User: The target is subunit 1 of molybdopterin converting factor from Methanosarcina, or perhaps one domain of it. The binder is an 88-residue minibinder.
Target sequence: MKIHVKFLATIREITGKPEIELEILPGDTVGTALQALQARYGPEFKEATTGTTAGGIPKVRFLVNGRNTDFLDGFETELKAGDVMVFVPPVAGG
Starting binder sequence: SEDEAKLKDLRGLRGYMLVATRATAKGIKSVDAVIKLFNKQRETFIELVKIYKKSLPEEYHDKAEEIQNTFNKKLEALKVEAVAARLQ
Where on the target does this binder sit?

Expert: This small protein helps build the molybdenum cofactor. Helices 1 and 2 of the binder cover three neighbouring areas: the loop at target G66, R67 and N68; strand residues including L8, R61, L63, V86 and V88; and the tail from P89 to A92. Target R12 lies at the edge. The binding effects discussed here, like the structures, are computed predictions, not laboratory measurements.

User: Step 1 combines K6M, M17L, T24V and K40Q. In the parent sequence, K6 packs on target G66 and R67, and M17 on target P90. T24 lies lightly against target V91, and K40 against target E13 and A92. Is complex formation favoured or disfavoured by this set?

Expert: Strongly disfavoured, by prediction, so the parent sequence stays. The model finds no dependable placement for the variant, so there are no new contacts to read. Nothing here shows which of the four mutations matters most.

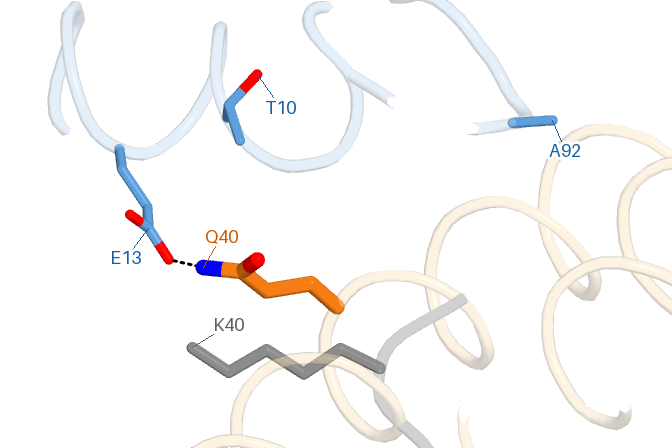
Binder mutation K40Q near target T10, E13 and A92, with the old side chain in gray, the new one in orange and target residues in blue. The close-ups each come from a single predicted structure, whose polar contacts are dashed; the description keeps to bonds found in a majority of the models.

User: Step 2 pairs A20G with A23E. A20 packs on target P90, while A23 has no steady target contact. Should the pair be considered a gain-of-binding variant?

Expert: Yes, it is predicted to gain binding, and it becomes the parent sequence. G20 rests only lightly on target I57, P90 and V91, and E23 still has no steady contact. The neighbours change more: Y16 adds a hydrogen bond to the backbone of target V60, V19 packs on target I57, and T24 packs on target V91. Perhaps the smaller glycine lets helix 1 settle closer, but the pair is not tested apart.

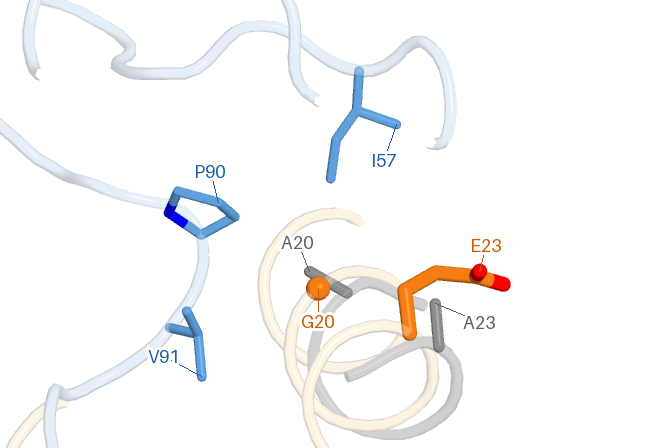
Binder mutations A20G and A23E near target I57, P90 and V91.

User: Step 3 brings E2I, K6L, M17Q and L48I. E2 now only grazes target R67, and K6 packs on that same arginine. M17 packs on target P90, and L48 on target L8 and V88. Which binds more strongly, the variant or the parent sequence?

Expert: The parent sequence is the predicted stronger binder, and it stays. I2 and L6 both pack on target R67, and Q17 keeps P90 while adding a hydrogen bond to the backbone of target P89. I48, though, loses target L8. Elsewhere A5 and D9 stop packing on R67, and L37 leaves target V91. The lost packing probably outweighs the added hydrogen bond.

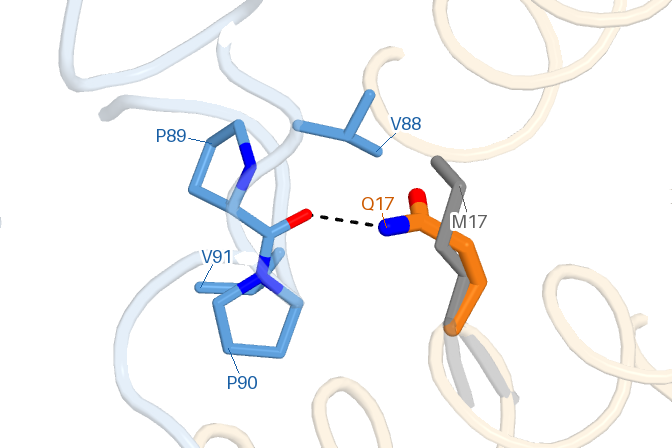
Binder mutation M17Q near target V88, P89, P90 and V91.

User: Step 4 is L13R, V19I, L37A and Q41N. L13 packs on target R61 and L63, V19 on target I57, and L37 on target V91. Q41 also packs on V91 and hydrogen-bonds to the backbone of target P90 and A92. Does the set raise, lower or preserve binding?

Expert: It lowers predicted binding by a wide margin, and the parent sequence stays. No reliable placement emerges, so the new contacts are unknown. One plausible problem is R13, which would bring a positive charge towards target R61, also positive.

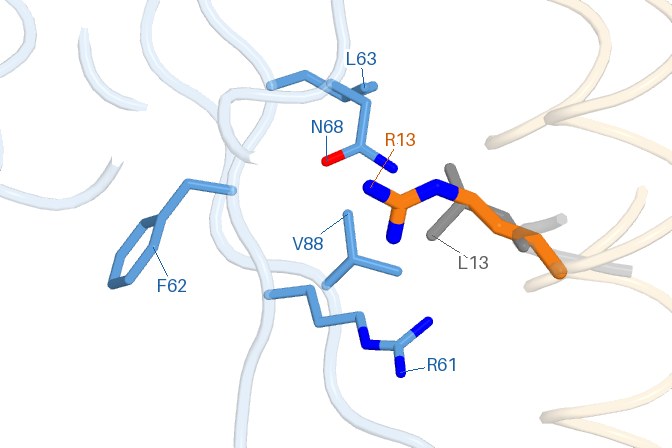
Binder mutation L13R near target R61, F62, L63, N68 and V88.

User: Step 5 tries larger side chains: A5I, G20M, Q41W and L48F. A5 packs on target R67, and G20 lightly touches target I57, P90 and V91. Q41 has its V91 packing and its hydrogen bonds to the P90 and A92 backbone, and L48 packs on target L8 and V88. What's the binding verdict?

Expert: Unfavorable: much weaker binding is predicted, so the parent sequence is unchanged. Again the model commits to no placement. Added bulk at four contact positions may simply not fit, though the set cannot say which one is at fault.

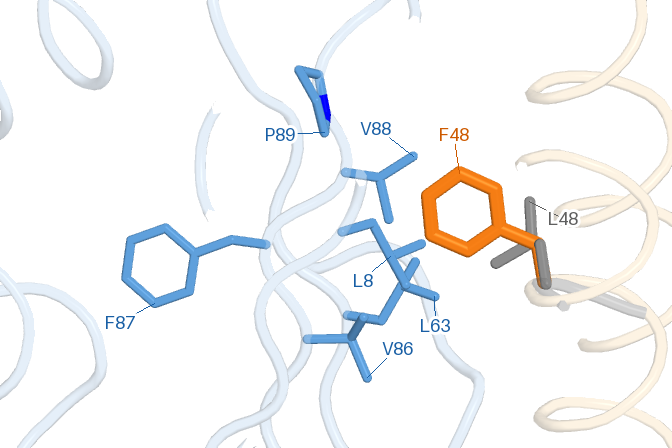
Binder mutation L48F near target L8, L63, V86, F87, V88 and P89, with the variant laid onto the earlier design's pose.

User: Step 6 is D9A, Y16F, Q41V and L48R. D9 forms a salt bridge with target R67, packs on R67, N68 and F71, and hydrogen-bonds to the N68 backbone. Y16 packs on target I57, P58, R61, P89 and P90, with hydrogen bonds to the backbone of P58, V60 and V88. Q41 and L48 are as before. Does this improve binding, or is it a liability?

Expert: It's a serious liability in the predictions, and the parent sequence stays. The binder is placed differently, and none of the four new residues keeps a steady target contact. The set removes polar partners at 9, 16 and 41 and puts a charge where L48 met nonpolar residues, which likely undermines the original placement.

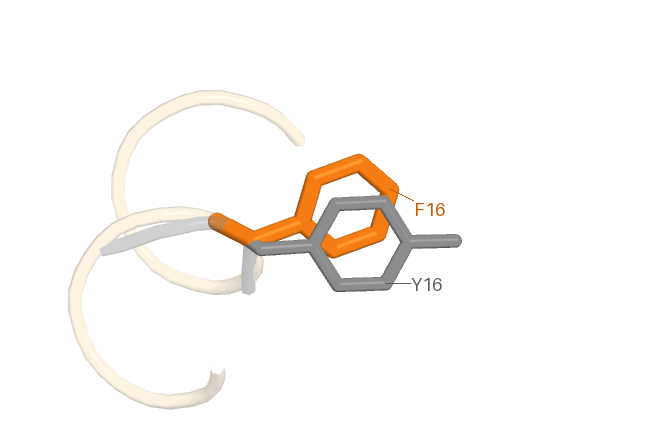
Binder mutation Y16F, with the old binder laid onto the new pose and no target residue close enough to be drawn.

User: Step 7 has L37R, K40S, Q41K and E47L. L37 packs on target V91, K40 lightly touches target E13, A92 and G93, and Q41 holds the tail as described. E47 packs on target L8 and forms a salt bridge with target R12. Is complex formation favoured or disfavoured?

Expert: Disfavoured, and heavily, according to the model; the parent sequence stays. No trustworthy placement is found. E47L gives up the charge that pairs with R12, a likely cost, but the other three mutations also alter the helix 2 contacts.

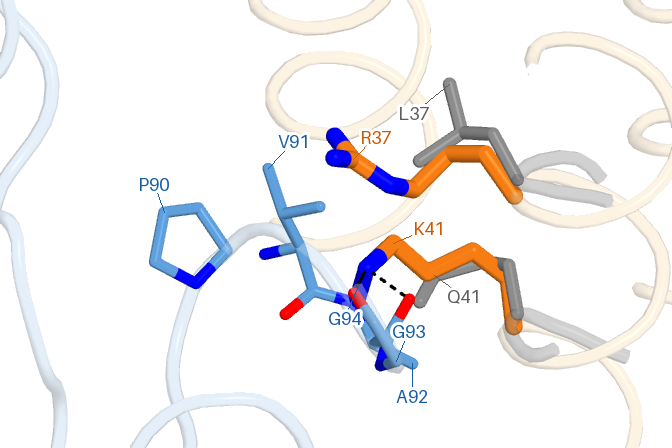
Binder mutations Q41K and L37R near target P90, V91, A92, G93 and G94.

User: Step 8 pairs Y16V with T21R. Y16 has the broad packing and three backbone hydrogen bonds already described, and T21 lightly touches target P90 and V91. Is this a gain-of-binding variant?

Expert: No, it is predicted to lose a great deal of binding, and the parent sequence stays. V16 only skims target I57, R61 and P90. R21 does gain a hydrogen bond to the backbone of target A92, but the binder shifts: A5 and D9 no longer pack on R67, nor L13 on L63. Valine is smaller than tyrosine and has no hydroxyl, so it probably cannot replace those contacts.

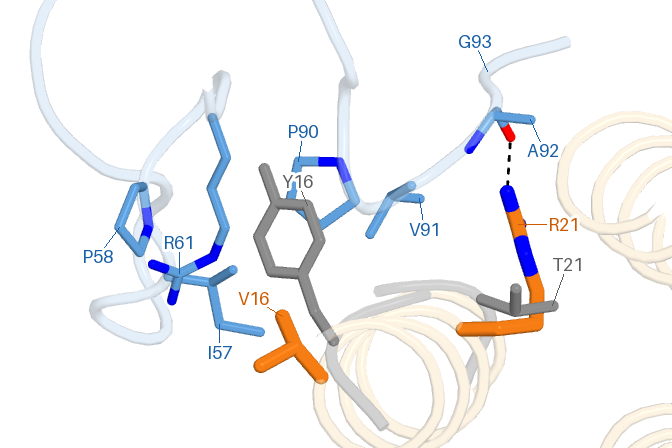
Binder mutations Y16V and T21R near target I57, P58, R61, P90, V91, A92 and G93.

User: Step 9 is K6Q, Y16R, I51Y and K54G. The binder's K6 packs on target R67, and Y16 is as before. I51 packs on target K6 and V86, while K54 sits near target K6, like charge facing like. Which ranks higher, variant or parent sequence?

Expert: The parent sequence, by a large predicted margin, so it stays. Q6 hydrogen-bonds to the backbone of target G66 and N68, and Y51 adds target L8 to its packing. G54 touches nothing steadily. The binder shifts, and D9 loses its salt bridge with R67, although D3 forms one. R16 now sits near target R61, where two positive charges probably repel.

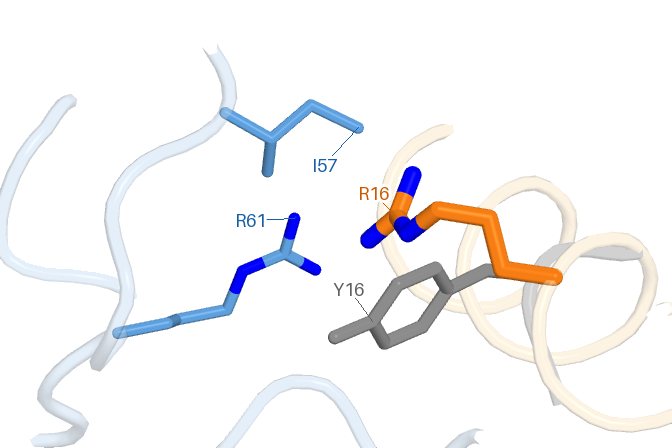
Binder mutation Y16R near target I57 and R61, with the old binder laid onto the new pose.

User: Step 10 pairs D9E, which keeps the negative charge, with E47R, which reverses one. D9 has its salt bridge to target R67 and its N68 backbone hydrogen bond; E47 has its salt bridge to target R12. Is binding raised, lowered or preserved?

Expert: Lowered, and by a lot, in the predictions; the parent sequence stays. E9 keeps every listed contact of D9. R47 instead faces R12 with the same charge, and packing is lost at A5, L13 and I51. That points towards repulsion at position 47, though D9E is never tested alone.

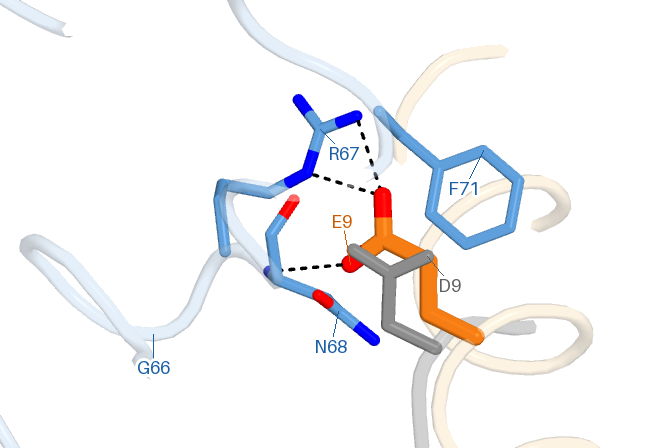
Binder mutation D9E near target G66, R67, N68 and F71.

User: Step 11 combines A5V, L13R, K40M and Q41E. A5 packs on target R67, L13 on target R61 and L63, K40 lightly touches target E13, A92 and G93, and Q41 holds the tail backbone. What's the verdict?

Expert: Unfavorable, with far weaker binding expected, and the parent sequence stays. The model cannot settle the complex, so no replacement contacts can be described. R13 would again bring positive charge towards target R61, a possible contributor among four.

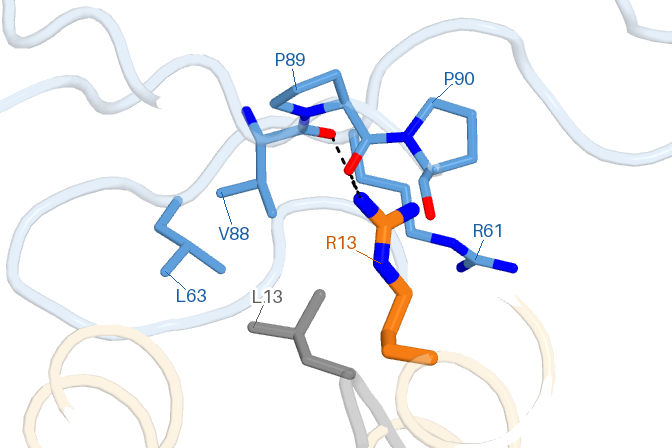
Binder mutation L13R near target R61, L63, V88, P89 and P90.

User: Step 12 is V19L with I51Q. V19 packs on target I57, and I51 on target K6 and V86. Improvement or liability?

Expert: A large liability, as modelled, so the parent sequence stays. The binder adopts a different placement: L19 has no steady contact, and Q51 packs on target A9 instead. Replacing nonpolar I51 with a polar side chain may weaken its fit against V86, but the contacts don't settle which mutation causes the move.

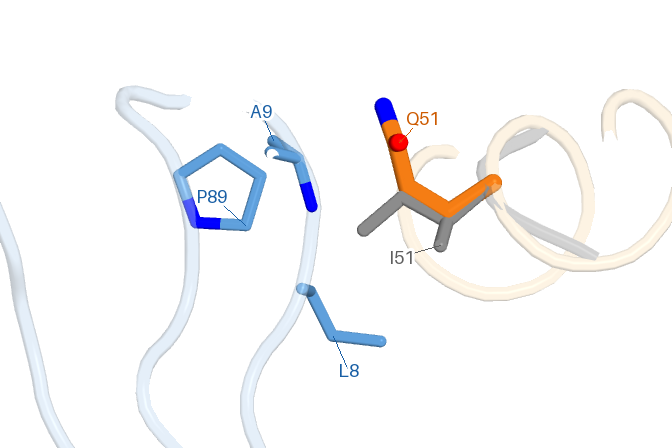
Binder mutation I51Q near target L8, A9 and P89, with the old binder laid onto the new pose.

User: Step 13 returns to two familiar positions with Y16F and E47L. Y16 packs on five target residues and hydrogen-bonds to the backbone of P58, V60 and V88; E47 packs on L8 and pairs with R12. Is complex formation favoured or disfavoured?

Expert: Disfavoured, in a plain but not extreme predicted loss; the parent sequence stays. F16 keeps all the packing of Y16 but none of its hydrogen bonds. L47 only brushes target L8 and R12, without the salt bridge. Losing polar contacts at both positions likely explains the drop, in shares that can't be separated.

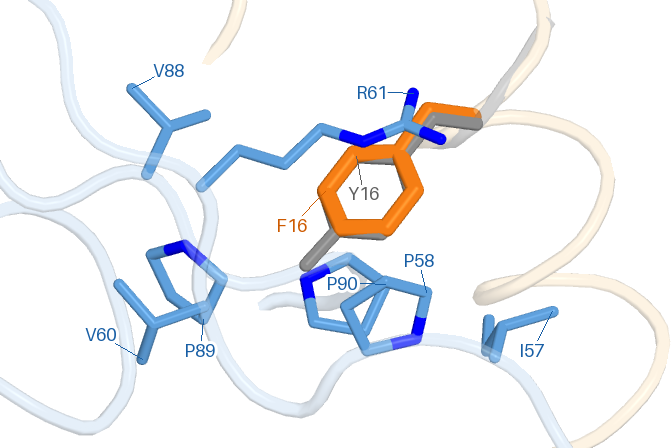
Binder mutation Y16F near target I57, P58, V60, R61, V88, P89 and P90.

User: Step 14 is E2Q, L13N, Y16L and E47Y. E2 lightly touches target R67, L13 packs on target R61 and L63, and Y16 and E47 are as just described. Should this count as gain of binding?

Expert: No, a large loss is predicted, and the parent sequence stays. The binder lands differently: N13 hydrogen-bonds to target K6, L16 packs on target V84, Y47 packs on target V91, and Q2 has no steady contact. The set removes the negative charge that pairs with R12 and the tyrosine hydroxyl, both plausible losses.

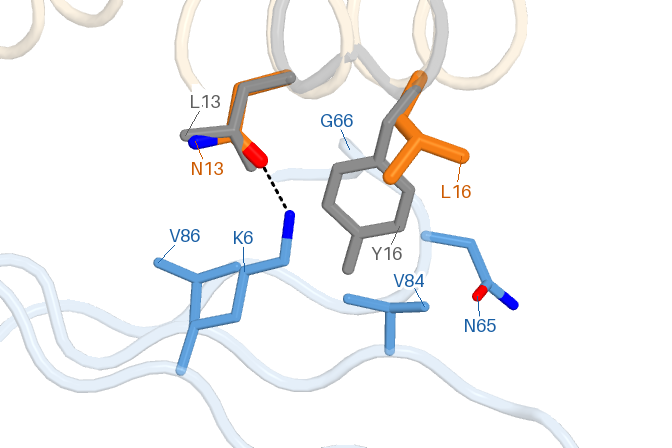
Binder mutations Y16L and L13N near target K6, N65, G66, V84 and V86, with the old binder laid onto the new pose.

User: Step 15 has K6I, Y52V, S55H and K63Q. The binder's K6 packs on target R67. Y52 packs on target L63 and G66 and hydrogen-bonds to the G66 backbone. S55 and K63 have no steady target contact. Which binds more strongly, variant or parent sequence?

Expert: The variant is the predicted stronger binder, and it becomes the parent sequence. I6 packs on target G66 and R67, and H55 packs on target N65, G66 and V84. There are costs: V52 barely reaches L63, and I51 no longer packs on V86. Q63 still touches nothing steadily. Removing a positive charge beside R67 may help, but the gain belongs to the set.

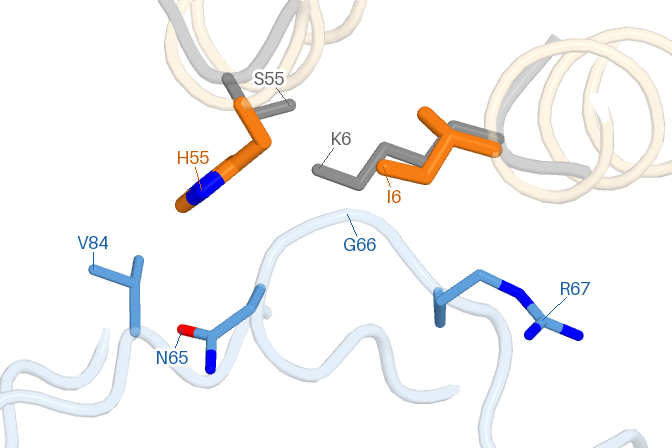
Binder mutations K6I and S55H near target N65, G66, R67 and V84.

User: Step 16 pairs L13M with L37Q. L13 packs on target R61 and L63, and L37 on target V91. Does binding rise, fall or hold?

Expert: It holds: the two are predicted to be about equal, and the parent sequence is kept. M13 extends its packing to target N68 and V88, Q37 still packs on V91, and Y16 gains a hydrogen bond to the R61 backbone. The contacts don't explain why these additions bring no predicted benefit.

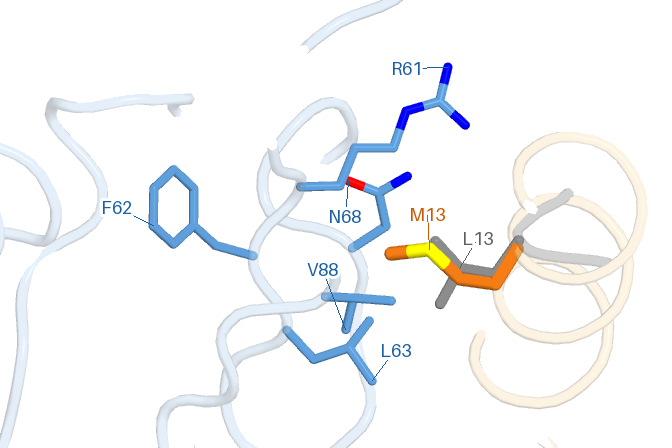
Binder mutation L13M near target R61, F62, L63, N68 and V88.

User: Step 17 is I6T, L13F, E47F and L48F. I6 packs on target G66 and R67, L13 on target R61 and L63, and L48 on target L8 and V88. E47 packs on L8 and pairs with R12. What's the verdict?

Expert: Unfavorable: plainly weaker binding is predicted, and the parent sequence stays. F13 reaches target N68 and V88 as well, and F48 adds L63. But T6 keeps only G66, and F47 keeps L8 without the salt bridge to R12. Extra aromatic packing apparently doesn't repay what is lost at 6 and 47.

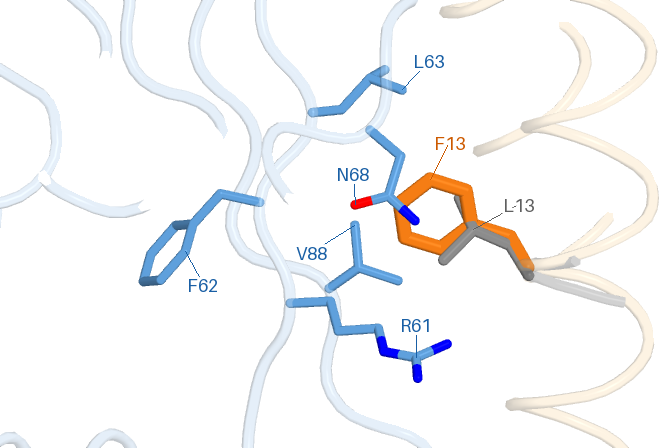
Binder mutation L13F near target R61, F62, L63, N68 and V88.

User: Step 18 pairs E2D with Y16Q. In this parent sequence E2 packs on target R67 and forms a salt bridge with it, and Y16 keeps its packing and three backbone hydrogen bonds. Improvement or liability?

Expert: A large liability by prediction, and the parent sequence stays. The model gives no dependable placement. Glutamine is polar but lacks tyrosine's aromatic ring, so it probably can't supply the same packing; E2D may add to the loss.

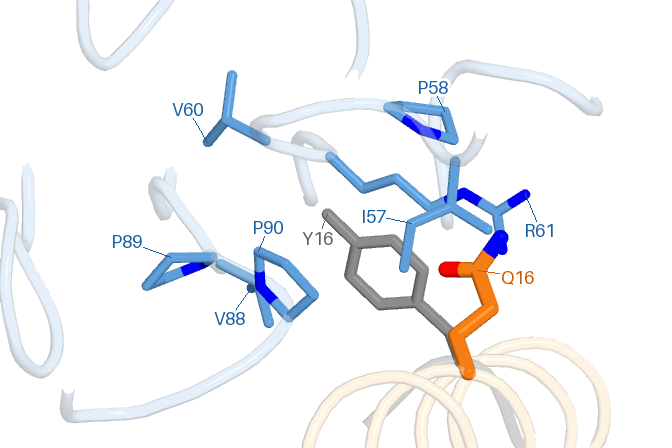
Binder mutation Y16Q near target I57, P58, V60, R61, V88, P89 and P90, with the variant laid onto the earlier design's pose.

User: Which sequence is the overall best, and what does this target want from a binder?

Expert: The best is the parent sequence set at step 15, carrying K6I, A20G, A23E, Y52V, S55H and K63Q. It is predicted to bind far more strongly than the start.
Final binder sequence: SEDEAILKDLRGLRGYMLVGTRETAKGIKSVDAVIKLFNKQRETFIELVKIVKKHLPEEYHDQAEEIQNTFNKKLEALKVEAVAARLQ

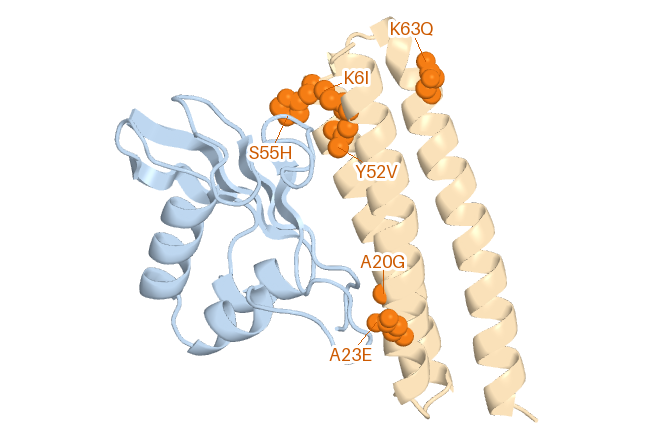
The whole final complex, with the target in pale blue, the binder in pale orange and the side chains that differ from the start as orange spheres.

User: Which positions carry that interface, and what should a designer avoid?

Expert: The predictions favor keeping Y16, which combines aromatic packing with hydrogen bonds to the target backbone. F, V, R, L and Q all appear there in losing sets, always with other mutations.

They also favor negative charge facing the target's arginines: E47 towards R12, and D9 and E2 towards R67. Every set that replaces E47 loses. D9E keeps its contacts, so the acid itself may matter more than its length, but its set loses too.

At 13, a nonpolar side chain suits target R61 and L63. Methionine looks tolerable, while arginine and asparagine appear only in heavily losing sets. L48 belongs against target L8 and V88; isoleucine, phenylalanine and arginine there all come in losing sets. Q41, which holds the tail backbone, has no successful replacement either.

Position 6 accepts isoleucine in a winning set, but leucine and methionine sit in losing ones, so being nonpolar is no guarantee. Glycine at 20 and histidine at 55 also come with gains, each untested alone.

What to avoid, then, is positive charge near R12 or R61, and bulk added at several contact positions at once. A new contact is not enough if it costs the ones already holding the binder in place.